Student: The target is SsrA-binding protein from Buchnera aphidicola subsp. Baizongia pistaciae: MKRNSNRKPNEICINRKAKYSFSIKETFEAGIVLLGWEVKSVRCGKINISNSYISLKNGEMYLVNSQFDPISKSNLYITYECNRIKKILLRKREITYLYSKLYKSHLTIIVLSIFFKKQWCKVKIGIAKGKTIKDKREHKKLSEWKKTQNRFVKRIRH

The starting nanobody is: ELQLVESGGGLVQAGGSLTVSCAASGFDFDLLLMGWSRQAPGKERELVAYIGPLGMANYEDTVKGRFTISRDNAKNTLYLQMNSLKPEDTAMYYCARINLYMLRAKYWGQGTQVTVSG

Folding the sequences together gives this model.
Amino acid sequence: MKRNSNRKPNEICINRKAKYSFSIKETFEAGIVLLGWEVKSVRCGKINISNSYISLKNGEMYLVNSQFDPISKSNLYITYECNRIKKILLRKREITYLYSKLYKSHLTIIVLSIFFKKQWCKVKIGIAKGKTIKDKREHKKLSEWKKTQNRFVKRIRH
Amino acid sequence: ELQLVESGGGLVQAGGSLTVSCAASGFDFDLLLMGWSRQAPGKERELVAYIGPLGMANYEDTVKGRFTISRDNAKNTLYLQMNSLKPEDTAMYYCARINLYMLRAKYWGQGTQVTVSG
Repeated sequence: MKRNSNRKPNEICINRKAKYSFSIKETFEAGIVLLGWEVKSVRCGKINISNSYISLKNGEMYLVNSQFDPISKSNLYITYECNRIKKILLRKREITYLYSKLYKSHLTIIVLSIFFKKQWCKVKIGIAKGKTIKDKREHKKLSEWKKTQNRFVKRIRH
Repeated sequence: ELQLVESGGGLVQAGGSLTVSCAASGFDFDLLLMGWSRQAPGKERELVAYIGPLGMANYEDTVKGRFTISRDNAKNTLYLQMNSLKPEDTAMYYCARINLYMLRAKYWGQGTQVTVSG
């Protein structure tokens, strides 16, 4: 399902690292279960989803490795867990589909953005191919080679 | 508070087998990407294997076919079964939580030493 293009840009928190890390194949719109203070954090843009991903367990989906920073820590009896694992809400048909795609595969699910649709907090998620250890080594070698070439080019121009 | 405790290391002859294990506590183990890294003397730590929450594993080329990573989510335990061991496999082995984006490991344990003689 496509995101409504009429939403204001300041209502979107985007995972820009996902674009550089993965090739996104397919996207879905999902709900997310947040605590009250976490909703305020999203509205103020005090979140970091750039290293986050979705894990599946027992027919349920969870956001892992996100950081939500509280706007205020005024309630002495609340423990503000910034890295709390959060439940992701999809239709049963979509959960079943995702499980079948991920079963015995090297696919993974990445959070692309978080936004509001009226008063409801939603996430855009995407299916991507997971990274291999071989891919990491080859990417690192290429990155280091490019840095060396950039230094050489700079010296020549002087 | 996350804690990882590695065990099962030891001295083994080349060609032999050994299983190391990692007990995890203080987090939702069954939702995490987990892996094993090793560090030989004078070398950088290297990720040798990782395993996702649904059991899909990935291996570094030099251990593929010889090593098997597995997890027991009910016991919060990660395993590495190492077969056909070579002297080059001698290293301190570390259990780790793996960052999916860069396959970067975060370590909390002291590791377990594996020494392959011969």

Tutor: All structures and binding outcomes here are computational predictions, and none has been measured.

Student: Numbering sequentially along each chain, the first round is Met56→Gly in the binder's CDR2, where methionine rests against target Lys104, Ser105 and His106. Where does the variant stand?

Tutor: Ahead of the start in predicted binding, so it becomes the incumbent, the design to build on. Glycine only grazes target Lys104 and Ser105, but binder Leu54 gains a backbone-to-backbone hydrogen bond with Lys104. Removing the side chain may let the loop settle closer.

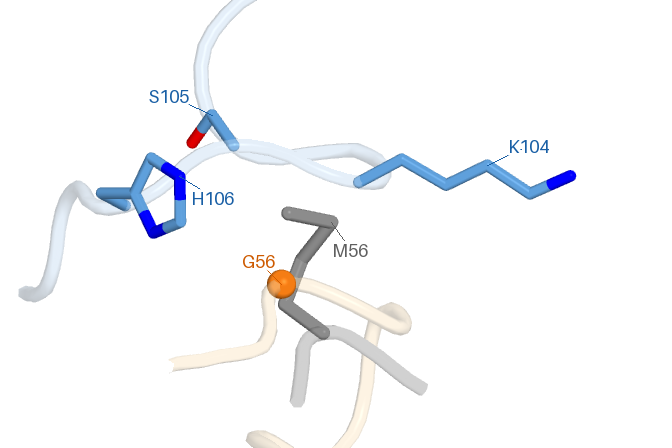
Met56→Gly, with the old side chain gray, the new residue orange, and target Lys104, Ser105 and His106 blue. In every panel, a dashed line is a polar contact in that particular model; the discussion ignores those that don't recur across predictions.

Student: Leu31 in CDR1 contacts target Ser55, Lys57, Tyr62 and Ile85, and its backbone hydrogen-bonds to Ser55. Does Leu31→Thr weaken or strengthen the grip?

Tutor: It greatly weakens the predicted grip. No reliable pose emerges, so the new contacts are unknown. Threonine is probably too short and polar for this patch.

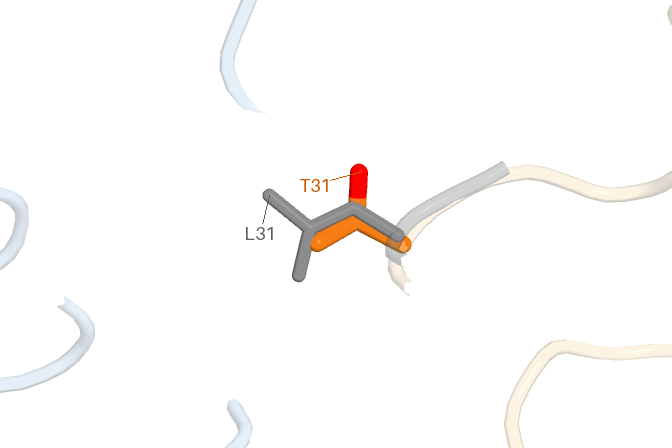
Leu31→Thr, with the old binder laid onto the new pose.

Student: Tyr59 in CDR2 only brushes target Ile133. Does Tyr59→Trp retain less affinity than the incumbent?

Tutor: No, predicted affinity is about the same, and tyrosine stays. Tryptophan also just brushes Ile133, suggesting that this position contributes little, although contacts shift elsewhere.

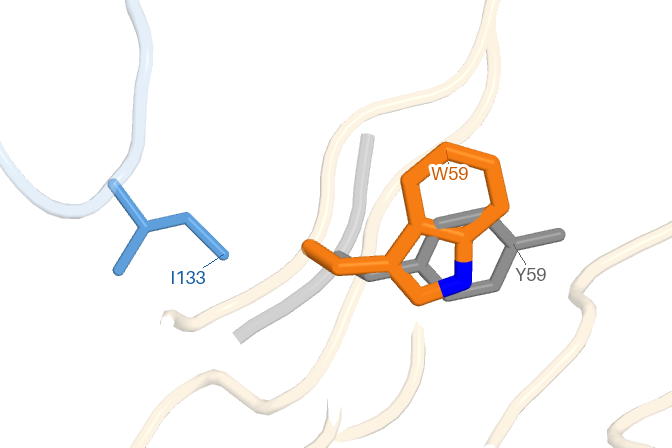
Tyr59→Trp beside target Ile133.

Student: Leu100 in CDR3 lies against target Phe22 and Tyr53. Is Leu100→Gln expected to keep, gain or lose binding?

Tutor: It is expected to lose a great deal, and the binder cannot be placed with confidence. A polar amide is presumably a poor partner for those aromatic rings.

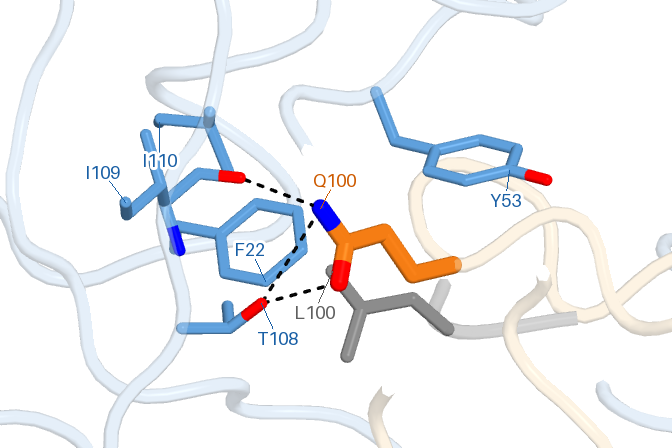
Leu100→Gln with target Phe22, Tyr53, Thr108 and Ile110.

Student: Besides its backbone bond to target Lys104, Leu54 in CDR2 touches target Tyr99, Leu102 and Tyr103. Where does Leu54→Thr stand?

Tutor: Behind the incumbent in predicted binding. Threonine keeps the backbone bond and adds a hydrogen bond to the backbone of target Leu102, but the packing goes. The added bond apparently cannot repay the lost hydrophobic contact.

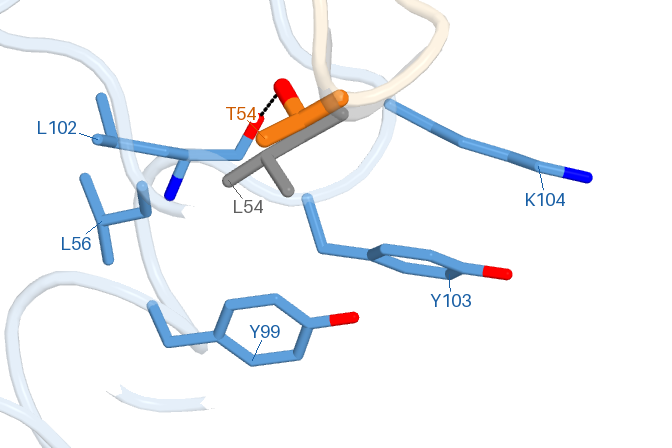
Leu54→Thr with target Tyr99, Leu102, Tyr103 and Lys104.

Student: Does Leu54→Asp, at that same hydrophobic patch, loosen or tighten the grip?

Tutor: It loosens the modelled grip sharply. Aspartate scarcely reaches target Leu102, and both the packing and the Lys104 bond disappear. A charge is probably costly to bury here.

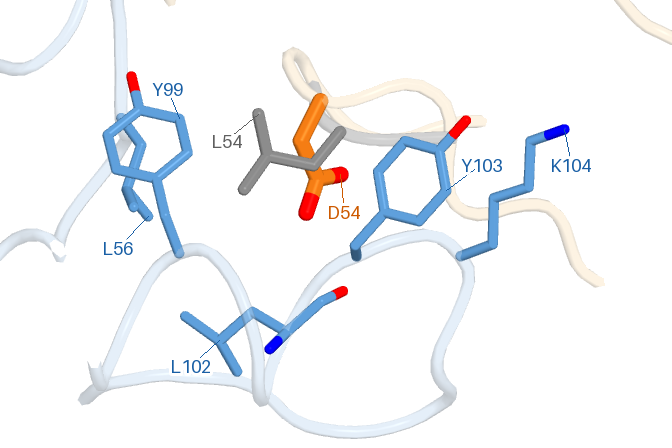
Leu54→Asp with target Tyr99, Leu102, Tyr103 and Lys104.

Student: Tyr101 in CDR3 sits among target Lys17, Ser21, Phe22, Ser50, Asn51 and Ser52, hydrogen-bonding to Asn15 and the Ser52 backbone. Does Tyr101→Phe retain less affinity?

Tutor: Yes, it is predicted to retain less. Phenylalanine makes neither hydrogen bond and only skims the site, so the hydroxyl seems to anchor the ring.

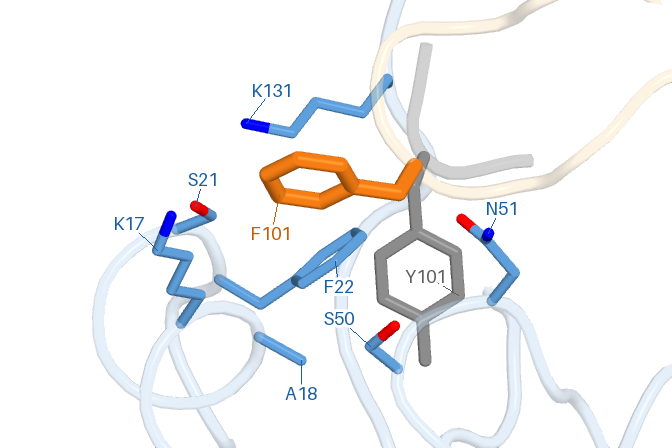
Tyr101→Phe with target Lys17, Ser21, Phe22, Ser50 and Asn51.

Student: Leu32 in CDR1 makes only glancing contact with target Tyr53 and Val64. Should Leu32→Phe keep, gain or lose binding?

Tutor: It is expected to gain, and becomes the incumbent. Phenylalanine presses against target Val64, Asn65 and Ile85, and neighboring binder Leu31 and Leu33 gain packing too. The larger ring likely fills spare room, outweighing contacts lost by binder Tyr101, including its bond to target Asn15.

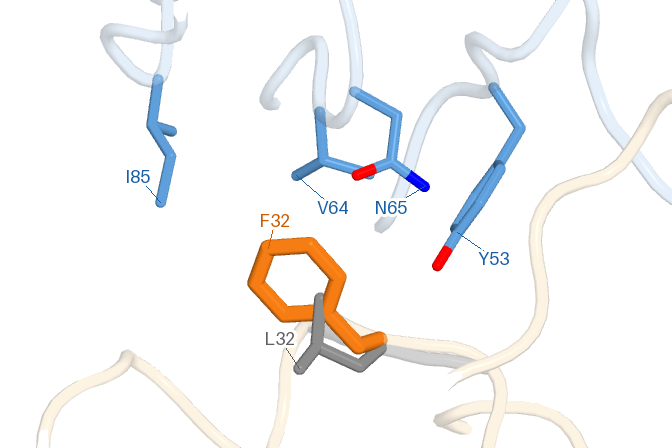
Leu32→Phe with target Tyr53, Val64, Asn65 and Ile85.

Student: Leu33 in CDR1 now leans on target Tyr53 and hydrogen-bonds to it through its own backbone. How does Leu33→Glu compare with the incumbent?

Tutor: It falls far behind in the predictions. Both Tyr53 interactions survive and changes elsewhere are mixed, so the contacts do not explain the drop. Partly burying a carboxylate may be the cost.

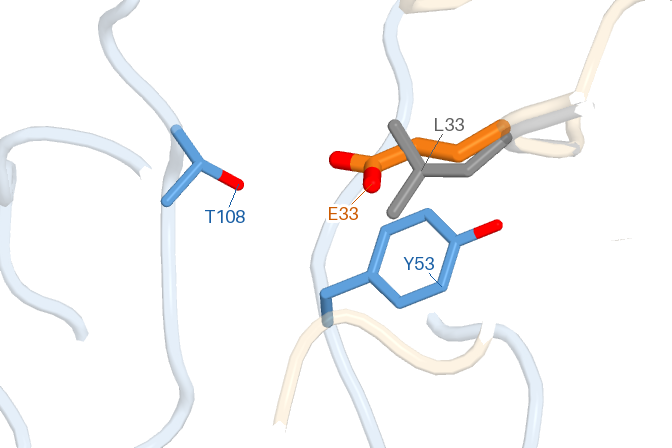
Leu33→Glu with target Tyr53 and Thr108.

Student: Binder Leu100 currently touches target Phe22, Tyr53, Thr108 and Ile110, with a backbone bond to Asn51. Does Leu100→Met weaken or strengthen the grip?

Tutor: Neither, the predicted grip is essentially unchanged, and leucine stays. Methionine keeps target Phe22, Tyr53 and Thr108, trading the other contacts for Gly130 and Lys131. Unlike glutamine, it is hydrophobic, which appears to be what matters.

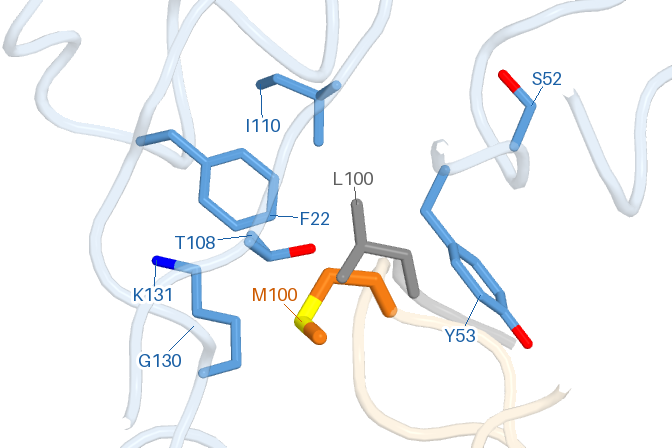
Leu100→Met with target Phe22, Tyr53, Thr108, Gly130 and Lys131.

Student: Asn58 in CDR2 rests on target Thr132 and hydrogen-bonds to the Ile133 backbone. Does Asn58→Lys retain less affinity?

Tutor: Yes, slightly less, as computed. Lysine contacts target His106, Lys131 and Thr132 and bonds to the Gly130 backbone instead, while binder Glu60 loses its salt bridge to target Arg137. The new contacts may nearly offset the losses.

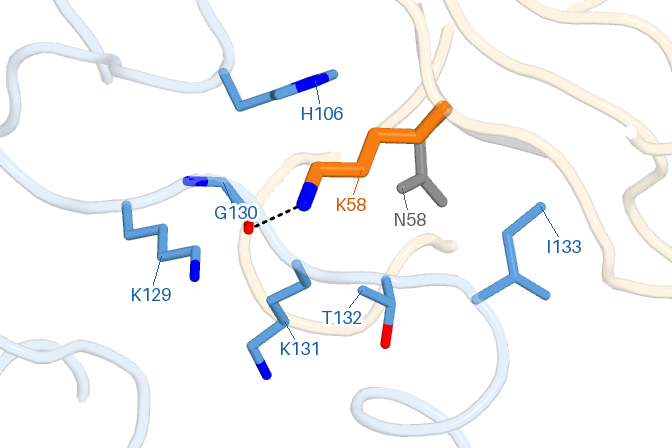
Asn58→Lys with target His106, Gly130, Lys131, Thr132 and Ile133.

Student: Is Asn58→Thr, replacing that same partner of target Thr132 and Ile133, likely to keep, gain or lose binding?

Tutor: It is predicted to lose binding. Threonine touches Ile133 without bonding to its backbone, perhaps because its hydroxyl lacks the reach of asparagine's amide.

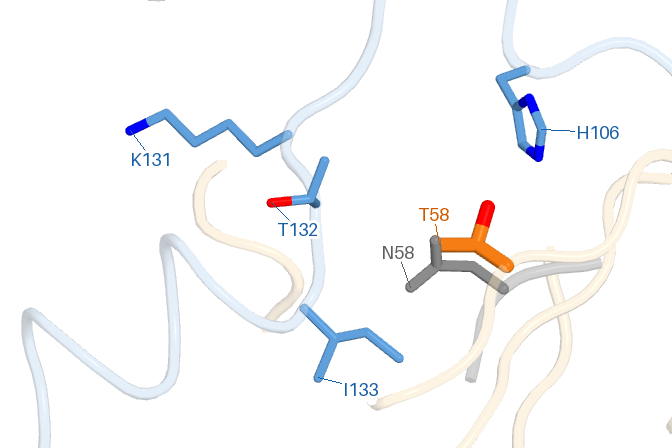
Asn58→Thr with target His106, Lys131, Thr132 and Ile133.

Student: Back at binder Leu33, with its packing and backbone bond to target Tyr53, where does Leu33→Val stand?

Tutor: Ahead in predicted binding, making it the incumbent. Valine keeps both interactions. Binder Tyr101 regains target Asn15 and Phe22, and binder Asn99 switches its hydrogen bond from target Asn65 to Asn51. A smaller nonpolar residue may help CDR3 seat, but glutamate also brings those new hydrogen bonds, so they cannot be the whole explanation.

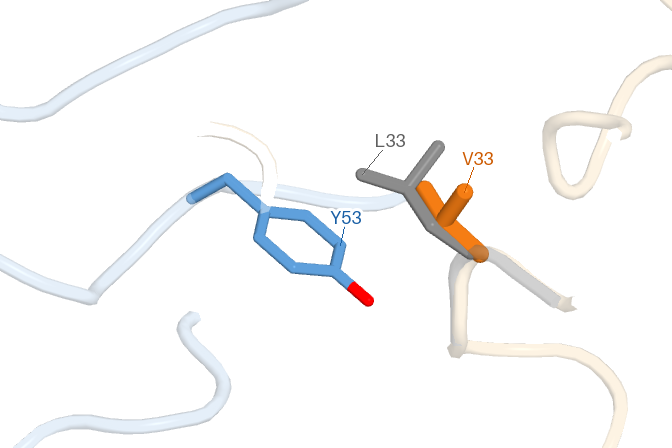
Leu33→Val beside target Tyr53.

Student: Asp28 in CDR1 touches target Ile85. Does Asp28→Pro loosen or tighten the grip?

Tutor: Neither, according to the predictions, so aspartate stays. Proline touches Ile85 too, which suggests that the charge is dispensable.

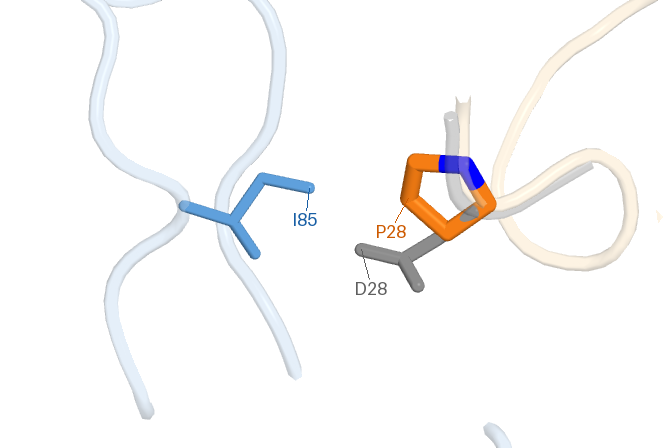
Asp28→Pro beside target Ile85.

Student: Binder Tyr59 still just grazes target Ile133. Does Tyr59→Ile retain less affinity?

Tutor: No, modelled affinity is about equal, and the incumbent stands. Isoleucine makes the same faint contact, again suggesting a tolerant position. A new salt bridge from binder Glu46 to target Arg137 brings no evident benefit.

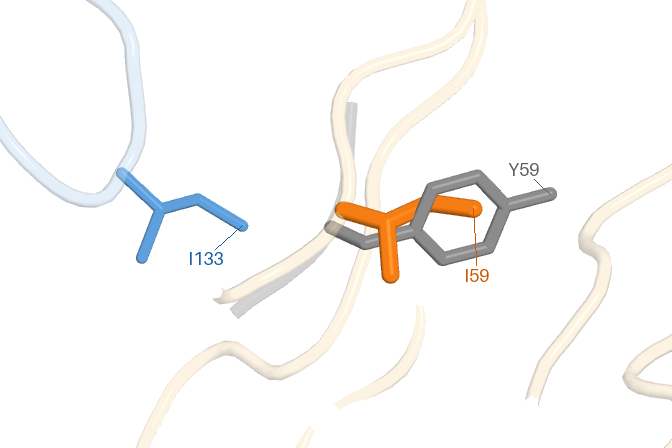
Tyr59→Ile beside target Ile133.

Student: Binder Leu31 now nestles among target Ser55, Lys57, Tyr62, Val64 and Ile85. Should Leu31→Tyr keep, gain or lose binding?

Tutor: A large loss is expected. Tyrosine keeps most contacts and adds a backbone bond to target Tyr53, though binder Phe32 loses target Val64 and binder Leu54 loses target Tyr103. That hardly explains so large a drop. Taken with threonine, it hints that leucine's size and nonpolar character both matter.

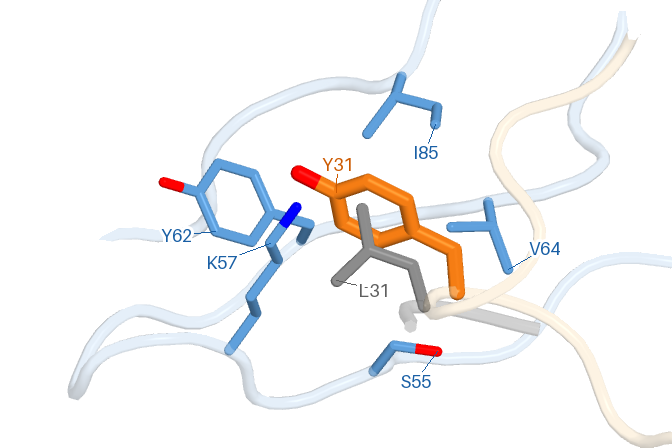
Leu31→Tyr with target Ser55, Lys57, Tyr62, Val64 and Ile85.

Student: Binder Asn58 still holds target Thr132 and the Ile133 backbone. Where does Asn58→Lys stand when made on the present incumbent?

Tutor: Plainly behind in predicted binding. This time lysine packs only against target His106. Every replacement here gives up the Ile133 backbone bond, a likely shared cause.

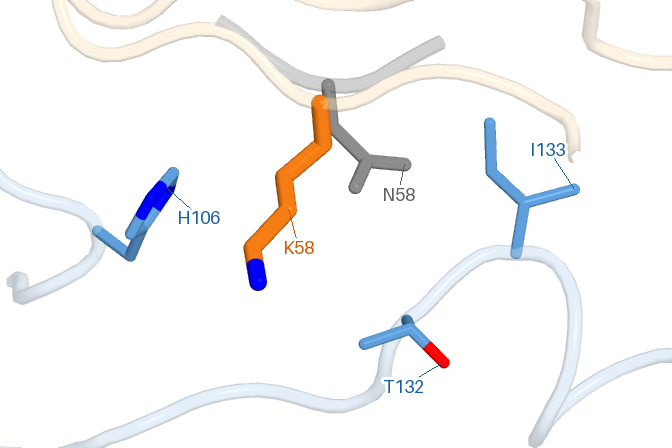
Asn58→Lys with target His106, Thr132 and Ile133.

Student: Binder Tyr101 lies by target Phe22, bonded to Asn15 and the Ser52 backbone. Does Tyr101→Trp weaken or strengthen the grip?

Tutor: It weakens the predicted grip. Tryptophan packs broadly, reaching target Ala18 and Ile110, and bonds to the Ser50 and Ser52 backbones. However, the Asn15 bond goes, and binder Leu100 loses target Phe22. The bulkier ring may disturb its neighbor's fit.

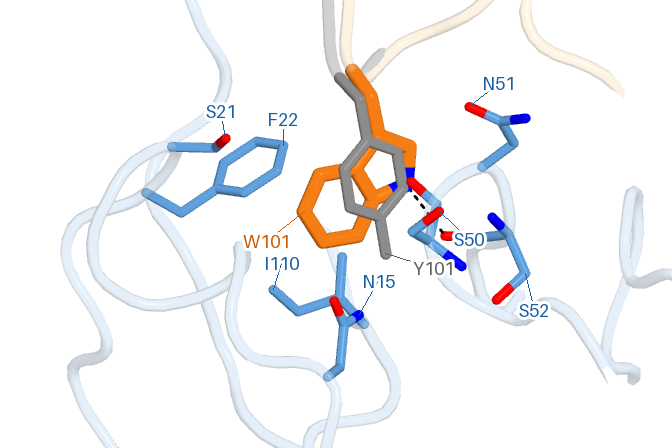
Tyr101→Trp with target Asn15, Phe22, Ser50, Ser52 and Ile110.

Student: Starting from those same tyrosine contacts, does Tyr101→Phe retain less affinity than this incumbent?

Tutor: Yes, less is predicted again. The ring contacts target Lys17, Ser21 and Phe22 but makes neither hydrogen bond, pointing once more to the hydroxyl.

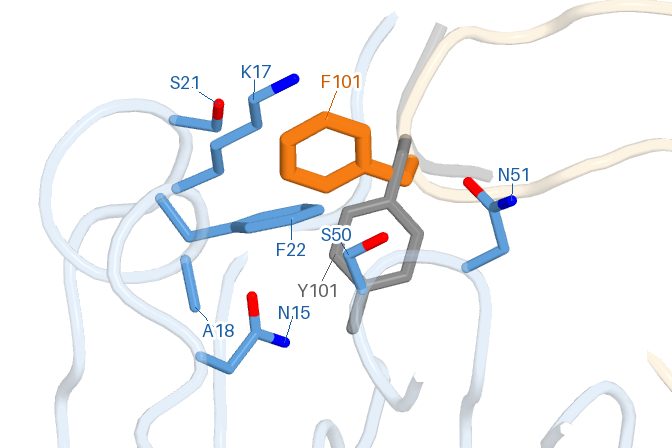
Tyr101→Phe with target Asn15, Lys17, Ser21 and Phe22.

Student: Which design comes out best overall?

Tutor: The one carrying Leu32→Phe/Leu33→Val/Met56→Gly, with a confidently modelled interface and far better predicted binding than the start: ELQLVESGGGLVQAGGSLTVSCAASGFDFDLFVMGWSRQAPGKERELVAYIGPLGGANYEDTVKGRFTISRDNAKNTLYLQMNSLKPEDTAMYYCARINLYMLRAKYWGQGTQVTVSG

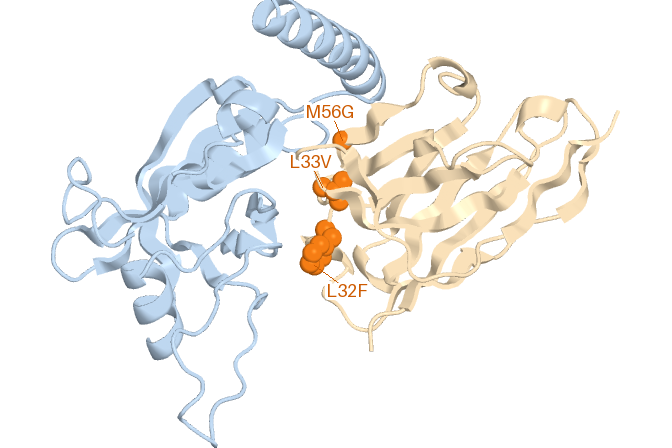
The whole final complex, with the target pale blue, the binder pale orange, and side chains that differ from the start as orange spheres.

Student: What does this target want from a binder?

Tutor: The predictions favor well-fitted hydrophobic side chains in each CDR. In CDR1, that means leucine at 31 and phenylalanine at 32 against target Val64 and Ile85, with compact valine at 33 on target Tyr53. In CDR2, they favor leucine at 54 against target Tyr99, Leu102 and Tyr103, with glycine at 56. In CDR3, leucine or methionine at 100 suits target Phe22 and Tyr53.

They also favor specific polar anchors: binder Asn58 for the backbone of target Ile133, and binder Tyr101 for target Asn15 and the Ser52 backbone. Binder positions 28 and 59 tolerate the replacements tried. The predictions argue against polar or charged side chains at 31, 33, 54 and 100, larger rings at 31 and 101, and trading either anchor's hydrogen bonds for extra packing.